# Mutating a minibinder against an AraC/XylS-type helix-turn-helix protein

The binder covers a mostly helical surface of an HTH araC/xylS-type domain-containing protein from Atopobiaceae. This surface is rich in arginine, interspersed with nonpolar and aromatic side chains and bordered by loops. Every structure and outcome here comes from computation, with no measurement behind it.

Target sequence: MPGREEVARRAREVLLADLSRHPTIPELARACGTSPTVLKEAFREEFGMPVYQWARRRRMIAAARLLARTDLPVADVARALGYANASKFARAFASCLRMSPTAFRERYRPRAGAGLPRS

Starting binder, 89 residues: MEEKAKKLFEKYEEILKEVEEGKVPVSELNDKLQNLIPEVNELIAEGSEKNIDVSELDEVFDDLAEIQILLKDENFEKNFSKYLKKASQ

The two are predicted to dock like this:
């Protein structure tokens, strides 16, 4: 049977393979060759948080990338990460990044023609 | 472009060291992140336009965004130490 560290890393790989998919704990445990109980314990021990919280955080990092690099509407970013509506996505994003998706885009998109910072 | 990337990687590695050591104020680290993230995105955009492999810069962006989230997490110091140990393994 796989050790707890390997189970946790396997679960991470499954989650990262398709961030638009929101698997249930039983589905994830099956993919990792383990039980839901062992999966939850191994994941929390390895990553310091529950599976759902970790996955949400990774989706928000992926969202941050899309917001900073593309002009995709917020609704399309939400859809790309498996959220049914933009309002739910925006609340999850703000919970993680402490700013709205629009504010994040405005702050972190590449600046056109920006000069050096002034002293 | 390679000189810009080298400088970015140096800044990124300095941030990782400062976070690990815990001697730099969180506000200073956050300021560094807010300045570096746009620089990384600009270089990614430049490299992508030129069809240059930007995968290392993508990893830097993801790490910087994750550090930003962790710095705002009430359990930051405990959780970050775990992440550092995994990166070194």
């Amino acid at each position: 049977m796989p050790g707890r560290e390997e189970v946790a890393r396997r679960a991470r790989e499954v989650l990262l393979a398709d961030l638009s998919r929101h698997p249930t704990i039983p589905e994830l445990a099956r993919a990792c060759g383990t039980s839901p109980t062992v999966l939850k314990e191994a994941f929390r021990e390895e990553f310091g948080m529950p599976v759902y919280q970790w996955a949400r955080r990774r989706r928000m990092i992926a969202a941050a990338r899309l917001l900073a690099r593309t002009d995709l509407p917020v609704a399309d970013v939400a859809r790309a990460l498996g959220y049914a509506n933009a309002s739910k996505f925006a609340r999850a994003f703000a919970s993680c990044l402490r700013m709205s998706p629009t504010a994040f885009r405005e702050r972190y998109r590449p600046r056109a023609g920006a000069g050096l910072p002034r002293s | 472009m390679e000189e810009k990337a080298k400088k970015l990687f140096e800044k990124y590695e300095e941030i990782l060291k400062e976070v690990e050591e815990g001697k730099v104020p969180v506000s200073e680290l956050n300021d560094k992140l807010q300045n570096l993230i746009p620089e990384v995105n600009e270089l990614i955009a430049e490299g992508s336009e030129k069809n240059i492999d930007v995968s290392e810069l993508d990893e830097v962006f993801d790490d910087l965004a994750e550090i930003q989230i962790l710095l705002k997490d009430e359990n930051f110091e405990k959780n970050f130490s775990k992440y550092l140990k995994k990166a070194s393994q």

Each variant is compared with the parent sequence, meaning the best design so far. The starting binder has no reliably predicted position on the target.

## E66D

E66D, in binder helix 3, ranks lower than the starting sequence, which remains the parent. Aspartate keeps the negative charge on a shorter side chain. Neither sequence docks convincingly, so contacts cannot explain the difference.

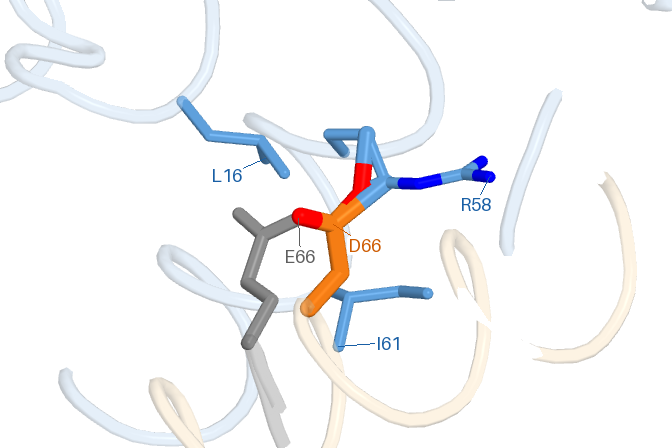
E66D near target Leu16, Arg58 and Ile61, with the old binder overlaid on the new pose, the old side chain gray, the new orange and target residues blue. Here and below, any dashes link polar atoms that lie close in one sampled model; only those that persist from model to model count as bonds in the text.

## P38Y + K72L + D73K

P38Y + K72L + D73K comes out ahead in the prediction and becomes the parent sequence. The binder now has a defined pose: Tyr38 in helix 2 rests against target Tyr108, and Leu72 in helix 3 against target Arg98. The binder's loop residue Lys73 lies near target Arg57, a potentially repulsive pairing. Removing a helix-straining proline or adding nonpolar contact could help, but no single mutation can take the credit.

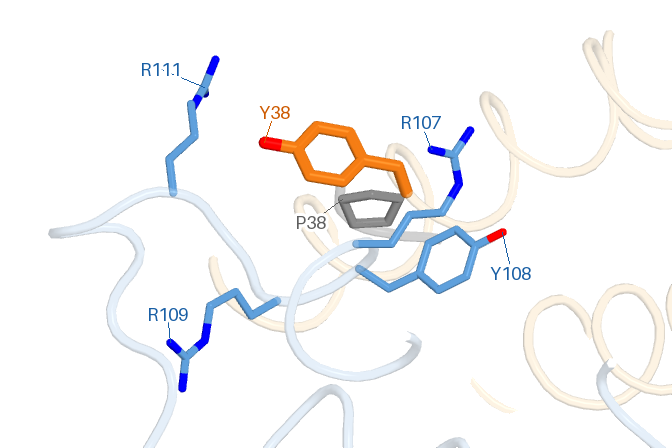
P38Y beside target Arg107, Tyr108, Arg109 and Arg111.

## N41Q

N41Q brings a large predicted loss. Binder Asn41, in helix 2, lies against target Ala68 and hydrogen-bonds to Arg69 and to the backbones of Ala68 and Tyr108. With glutamine, the pose becomes uncertain. Backbone partners have little freedom to adjust, so an extra methylene probably puts the amide out of register.

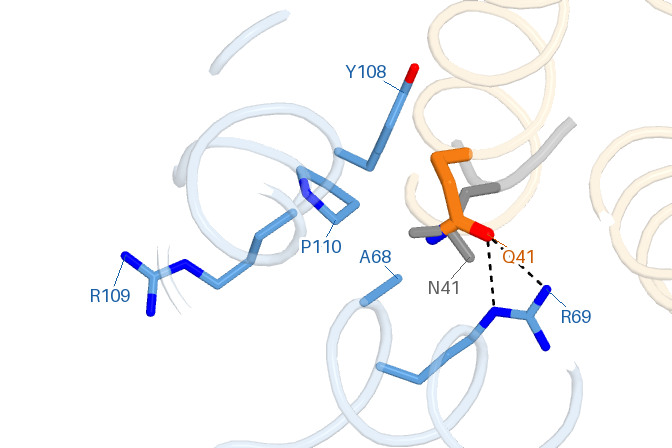
N41Q among target Ala68, Arg69, Tyr108 and Pro110.

## N41I

N41I also ranks far lower, with no dependable pose. Isoleucine is close to asparagine in size, but its side chain cannot form the hydrogen bonds that link target Ala68 and Tyr108. Together, the two substitutions suggest that this position needs both a polar group and the right reach.

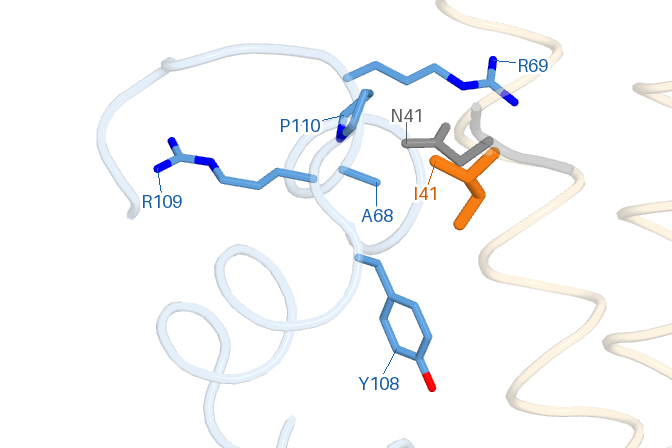
N41I overlaid on the parent's pose, near target Ala68, Arg69 and Tyr108.

## Y38T

Y38T is predicted to be neutral, and the parent keeps tyrosine. Threonine gives up the ring's contact with target Tyr108 and hydrogen-bonds to target Arg107. Elsewhere, binder Asn41 gains contact with target Pro110, and binder Leu72 with target Leu97. These changes may offset one another, and an aromatic ring appears dispensable here.

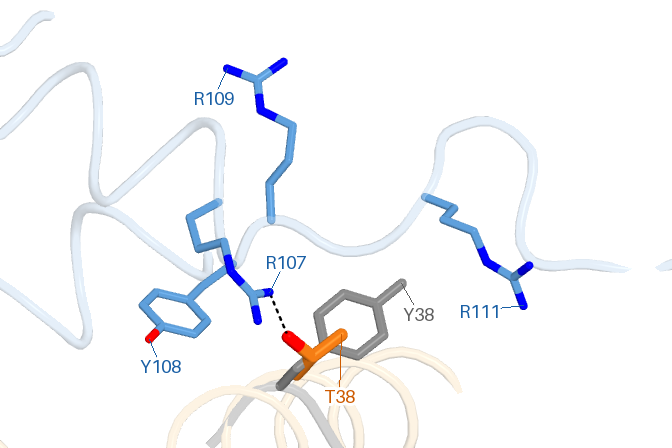
Y38T beside target Arg107 and Tyr108.

## Q68V

Q68V, in helix 3, comes out behind in the prediction. Binder Gln68 only grazes target Leu97 and Tyr108, yet the valine variant has no settled pose. Such light contacts do not explain the loss, although valine's shorter reach or weaker preference for helices could contribute.

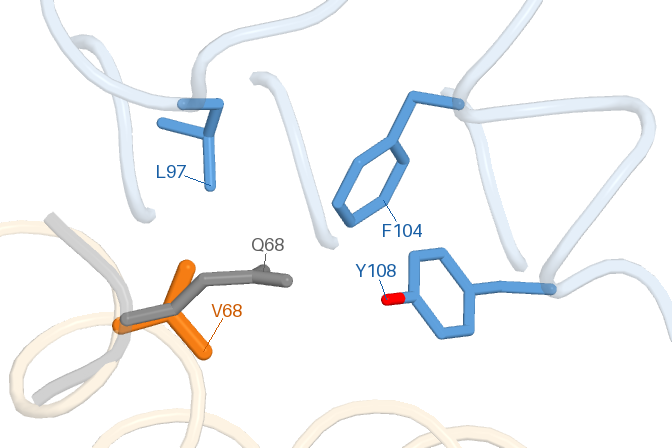
Q68V near target Leu97, Phe104 and Tyr108.

## E42S

E42S, in helix 2, gives a large predicted gain and is carried forward. Binder Glu42 sits against target Pro110, forms a salt bridge with Arg111 and hydrogen-bonds to that residue's backbone. Serine merely brushes Pro110, so the contacts alone would suggest the opposite result. Perhaps a small, neutral side chain accommodates this target loop more easily.

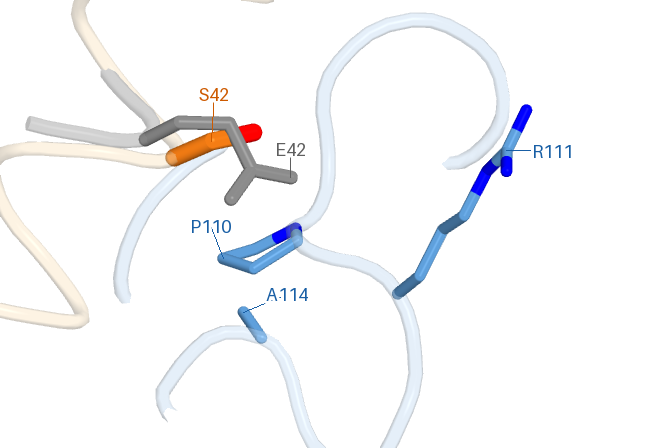
E42S facing target Pro110, Arg111 and Ala114.

## F61Q + E66D + L72A

F61Q + E66D + L72A, all in helix 3, is predicted to be strongly deleterious. In the parent, binder Phe61 nestles against target Ala64, Arg65, Ala68 and Phe104. Binder Glu66 lies along target Arg57 and Ile61 and forms salt bridges with Arg57 and Arg58, while binder Leu72 meets target Arg98.

The variant removes a ring, shortens an acid and trims a leucine, and it no longer docks reliably. The loss cannot be apportioned among these changes.

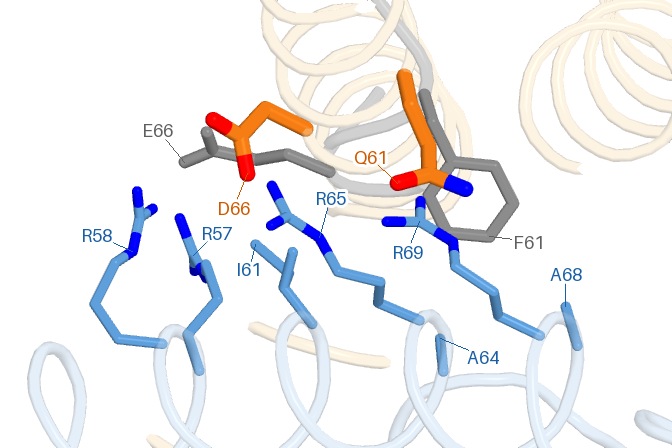
E66D and F61Q overlaid on the parent's pose, near target Arg57, Arg58, Ile61, Ala64, Arg65 and Ala68.

## I69N

I69N ranks far below the parent. Binder Ile69, in helix 3, fits against target Arg57, Cys96 and Leu97, whereas asparagine leaves the binder's placement unresolved. Burying an amide against a largely nonpolar patch probably costs hydrogen bonds to water without replacing them.

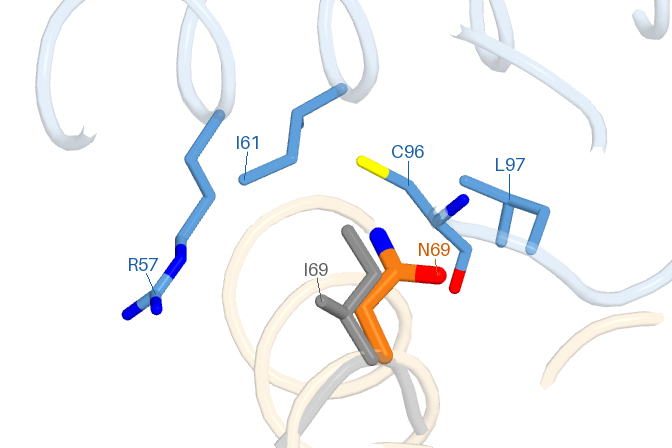
I69N overlaid on the parent's pose, near target Arg57, Ile61, Cys96 and Leu97.

## F61K

F61K produces a large predicted loss, and the defined pose disappears. Lysine lacks the broad ring that binder Phe61 sets against target Ala64, Arg65, Ala68 and Phe104, and it brings positive charge toward an arginine. With the earlier variant containing F61Q, this suggests that the site favors a bulky hydrophobic group.

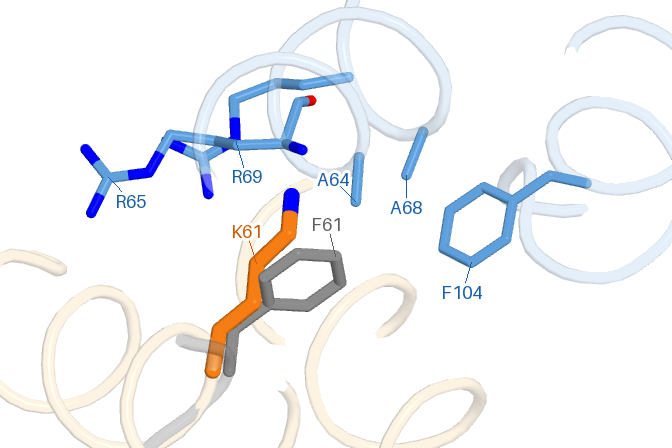
F61K overlaid on the parent's pose, near target Ala64, Arg65, Ala68 and Phe104.

## A65V

A65V, in helix 3, is predicted to be strongly beneficial and joins the parent sequence. Binder Ala65 makes only glancing contact with target Leu97, while valine settles against target Ile61 and Ala64. Its added methyl groups probably fill spare room on this nonpolar surface, one helical turn from binder Phe61 on one side and binder Ile69 on the other.

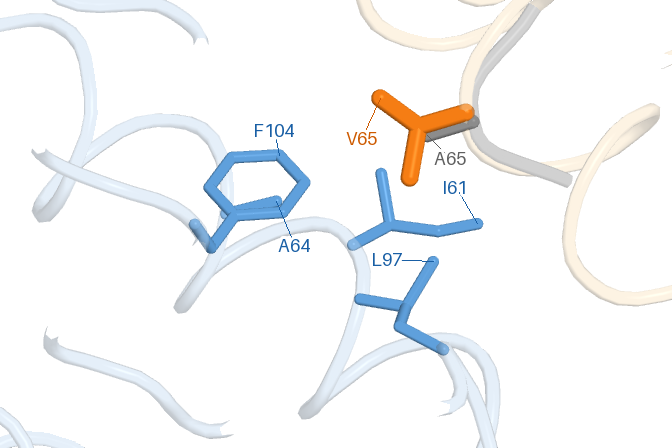
A65V among target Ile61, Ala64, Leu97 and Phe104.

## N35A + I37A + Y38F

N35A + I37A + Y38F, all in helix 2, ranks lower. Binder Ala35 loses asparagine's hydrogen bond to target Arg107 and only skims that residue. Binder Ala37 still meets target Tyr108, with less bulk than isoleucine. Binder Phe38 keeps its contact with Tyr108 and adds target Arg111, while binder Val65 gains target Leu97. The alanines may surrender more than the new contacts return, but the individual effects are unknown.

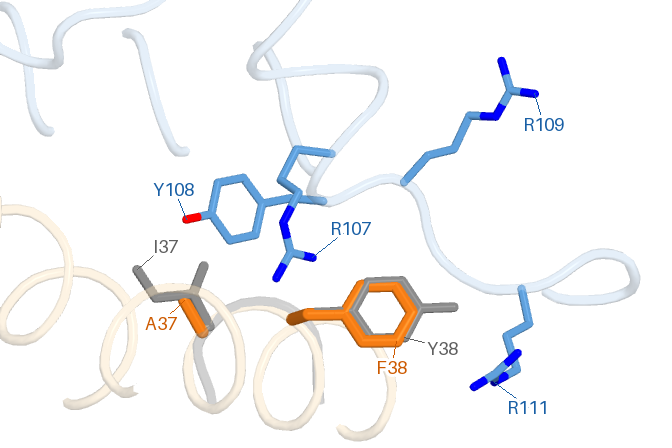
Y38F and I37A beside target Arg107, Tyr108 and Arg111.

## Q34R

Q34R, in helix 2, leaves the ranking essentially unchanged and is not kept. Both glutamine and arginine lie against target Tyr108, though arginine also brings positive charge near target Arg107. The preserved packing may matter more than a repulsion that flexible side chains can ease.

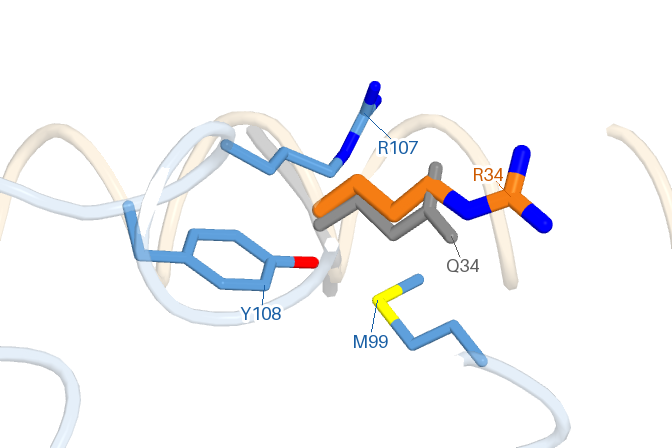
Q34R near target Met99, Arg107 and Tyr108.

## S42D + I44K + L72V

S42D + I44K + L72V is predicted to be deleterious. Where serine scarcely reaches target Pro110, binder Asp42 engages target Arg111 through packing, a salt bridge and a backbone hydrogen bond. Binder Lys44, in helix 2, keeps isoleucine's contact with target Arg69 but adds a like charge. Binder Val72 still touches target Arg98, yet loses leucine's contact with target Leu97 and the backbone hydrogen bond to Arg98.

Any of these could contribute. As with binder Glu42, a salt bridge to Arg111 appears in the lower-ranked sequence.

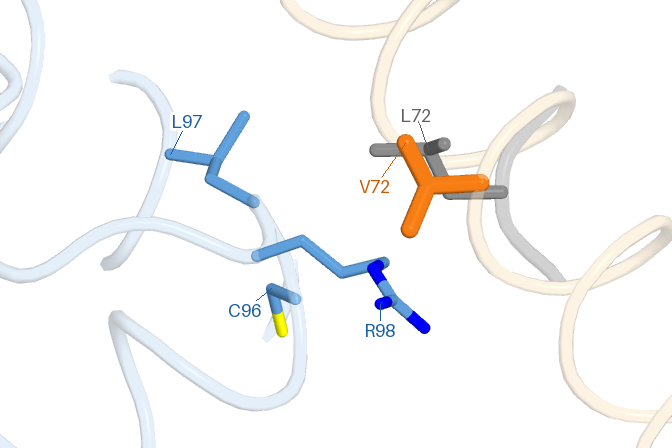
L72V beside target Cys96, Leu97 and Arg98.

## N35D

N35D is neutral in the prediction, so asparagine stays. The hydrogen bond from binder residue 35 to target Arg107 becomes a salt bridge, while binder Ile69 loses contact with target Arg57. Charge pairs at an interface's edge often add little, since water competes for both partners, and that may apply here.

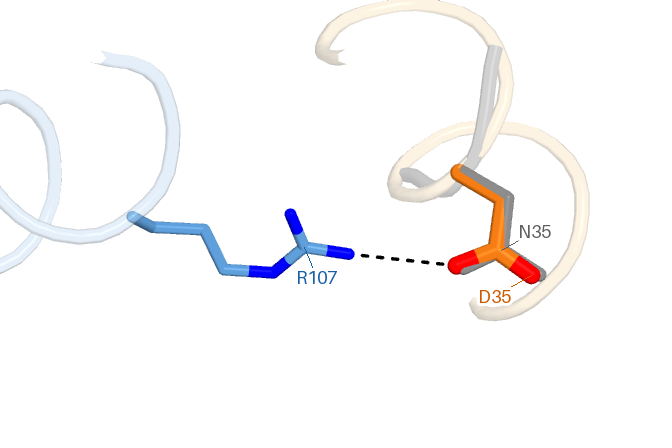
N35D facing target Arg107.

## I37F

I37F comes out far behind in the prediction. Binder Ile37 rests against target Tyr108, but phenylalanine yields no trustworthy pose. The ring may be too large for the space, which would fit the pose surviving in the earlier variant containing the smaller Ala37.

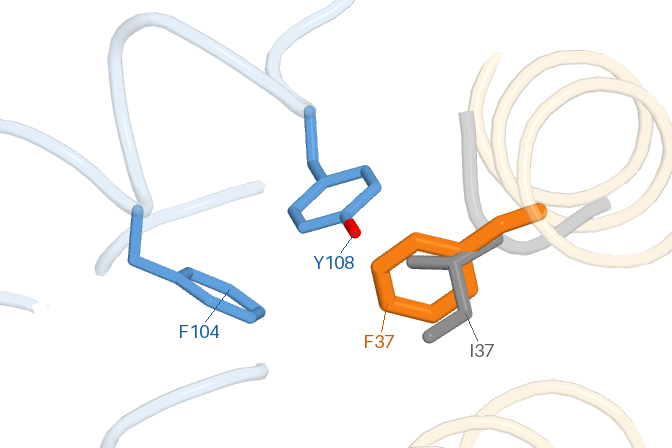
I37F near target Phe104 and Tyr108.

## A87Q

A87Q ranks level with the parent and is not adopted. This position in binder helix 4 has no persistent target contact as either alanine or glutamine, which probably explains its tolerance. Binder Ile69 again loses contact with target Arg57, without an evident cost.

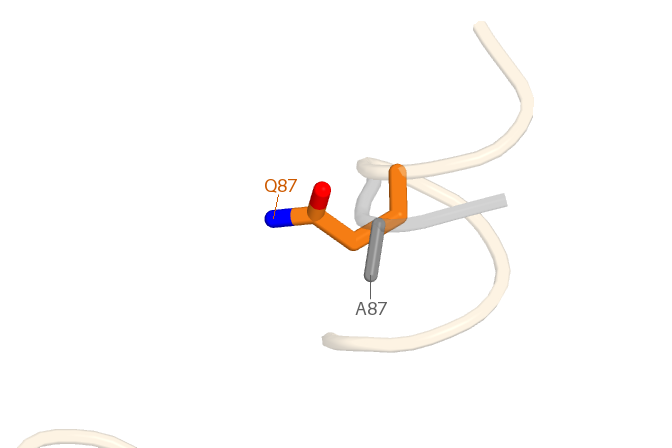
A87Q, with no target residue close enough to be drawn.

## The final design

The best design is the variant that introduces A65V, which carries P38Y + E42S + A65V + K72L + D73K relative to the start. It ranks far above the starting binder and has a confidently predicted interface.

Final sequence: MEEKAKKLFEKYEEILKEVEEGKVPVSELNDKLQNLIYEVNSLIAEGSEKNIDVSELDEVFDDLVEIQILLLKENFEKNFSKYLKKASQ

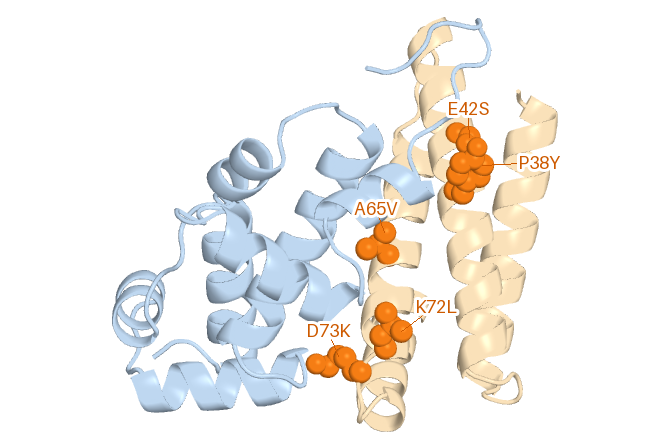
The final complex, with the target pale blue, the binder pale orange and side chains that differ from the start as orange spheres.

## What this target wants from a binder

The predictions favor a hydrophobic stripe along binder helix 3: an aromatic ring at 61, valine at 65 and isoleucine at 69, covering target Ile61, Ala64, Ala68, Cys96, Leu97 and Phe104. Binder Leu72 extends the stripe to target Arg98, though its effect is never isolated, and glutamine is preferred to valine at binder position 68. Alongside, binder Asp58, Asp62 and Glu66 form modelled salt bridges with the arginine cluster of target Arg57, Arg58, Arg65 and Arg69.

On binder helix 2, the predictions favor asparagine at 41 for its hydrogen bonds to the target backbone, a medium-sized aliphatic residue at 37 against target Tyr108, and small, neutral serine at 42 beside target Pro110. Binder positions 34, 35 and 38, and the noncontacting 87, tolerate the single substitutions tried.

The changes predicted to be most costly are polar or charged side chains at binder positions 61 and 69, a bulky ring at 37, and a longer or nonpolar replacement for Asn41. Despite the target's many arginines, the predictions give no reason to add acids facing Arg107 or Arg111, and instead favor close fit on its nonpolar surface.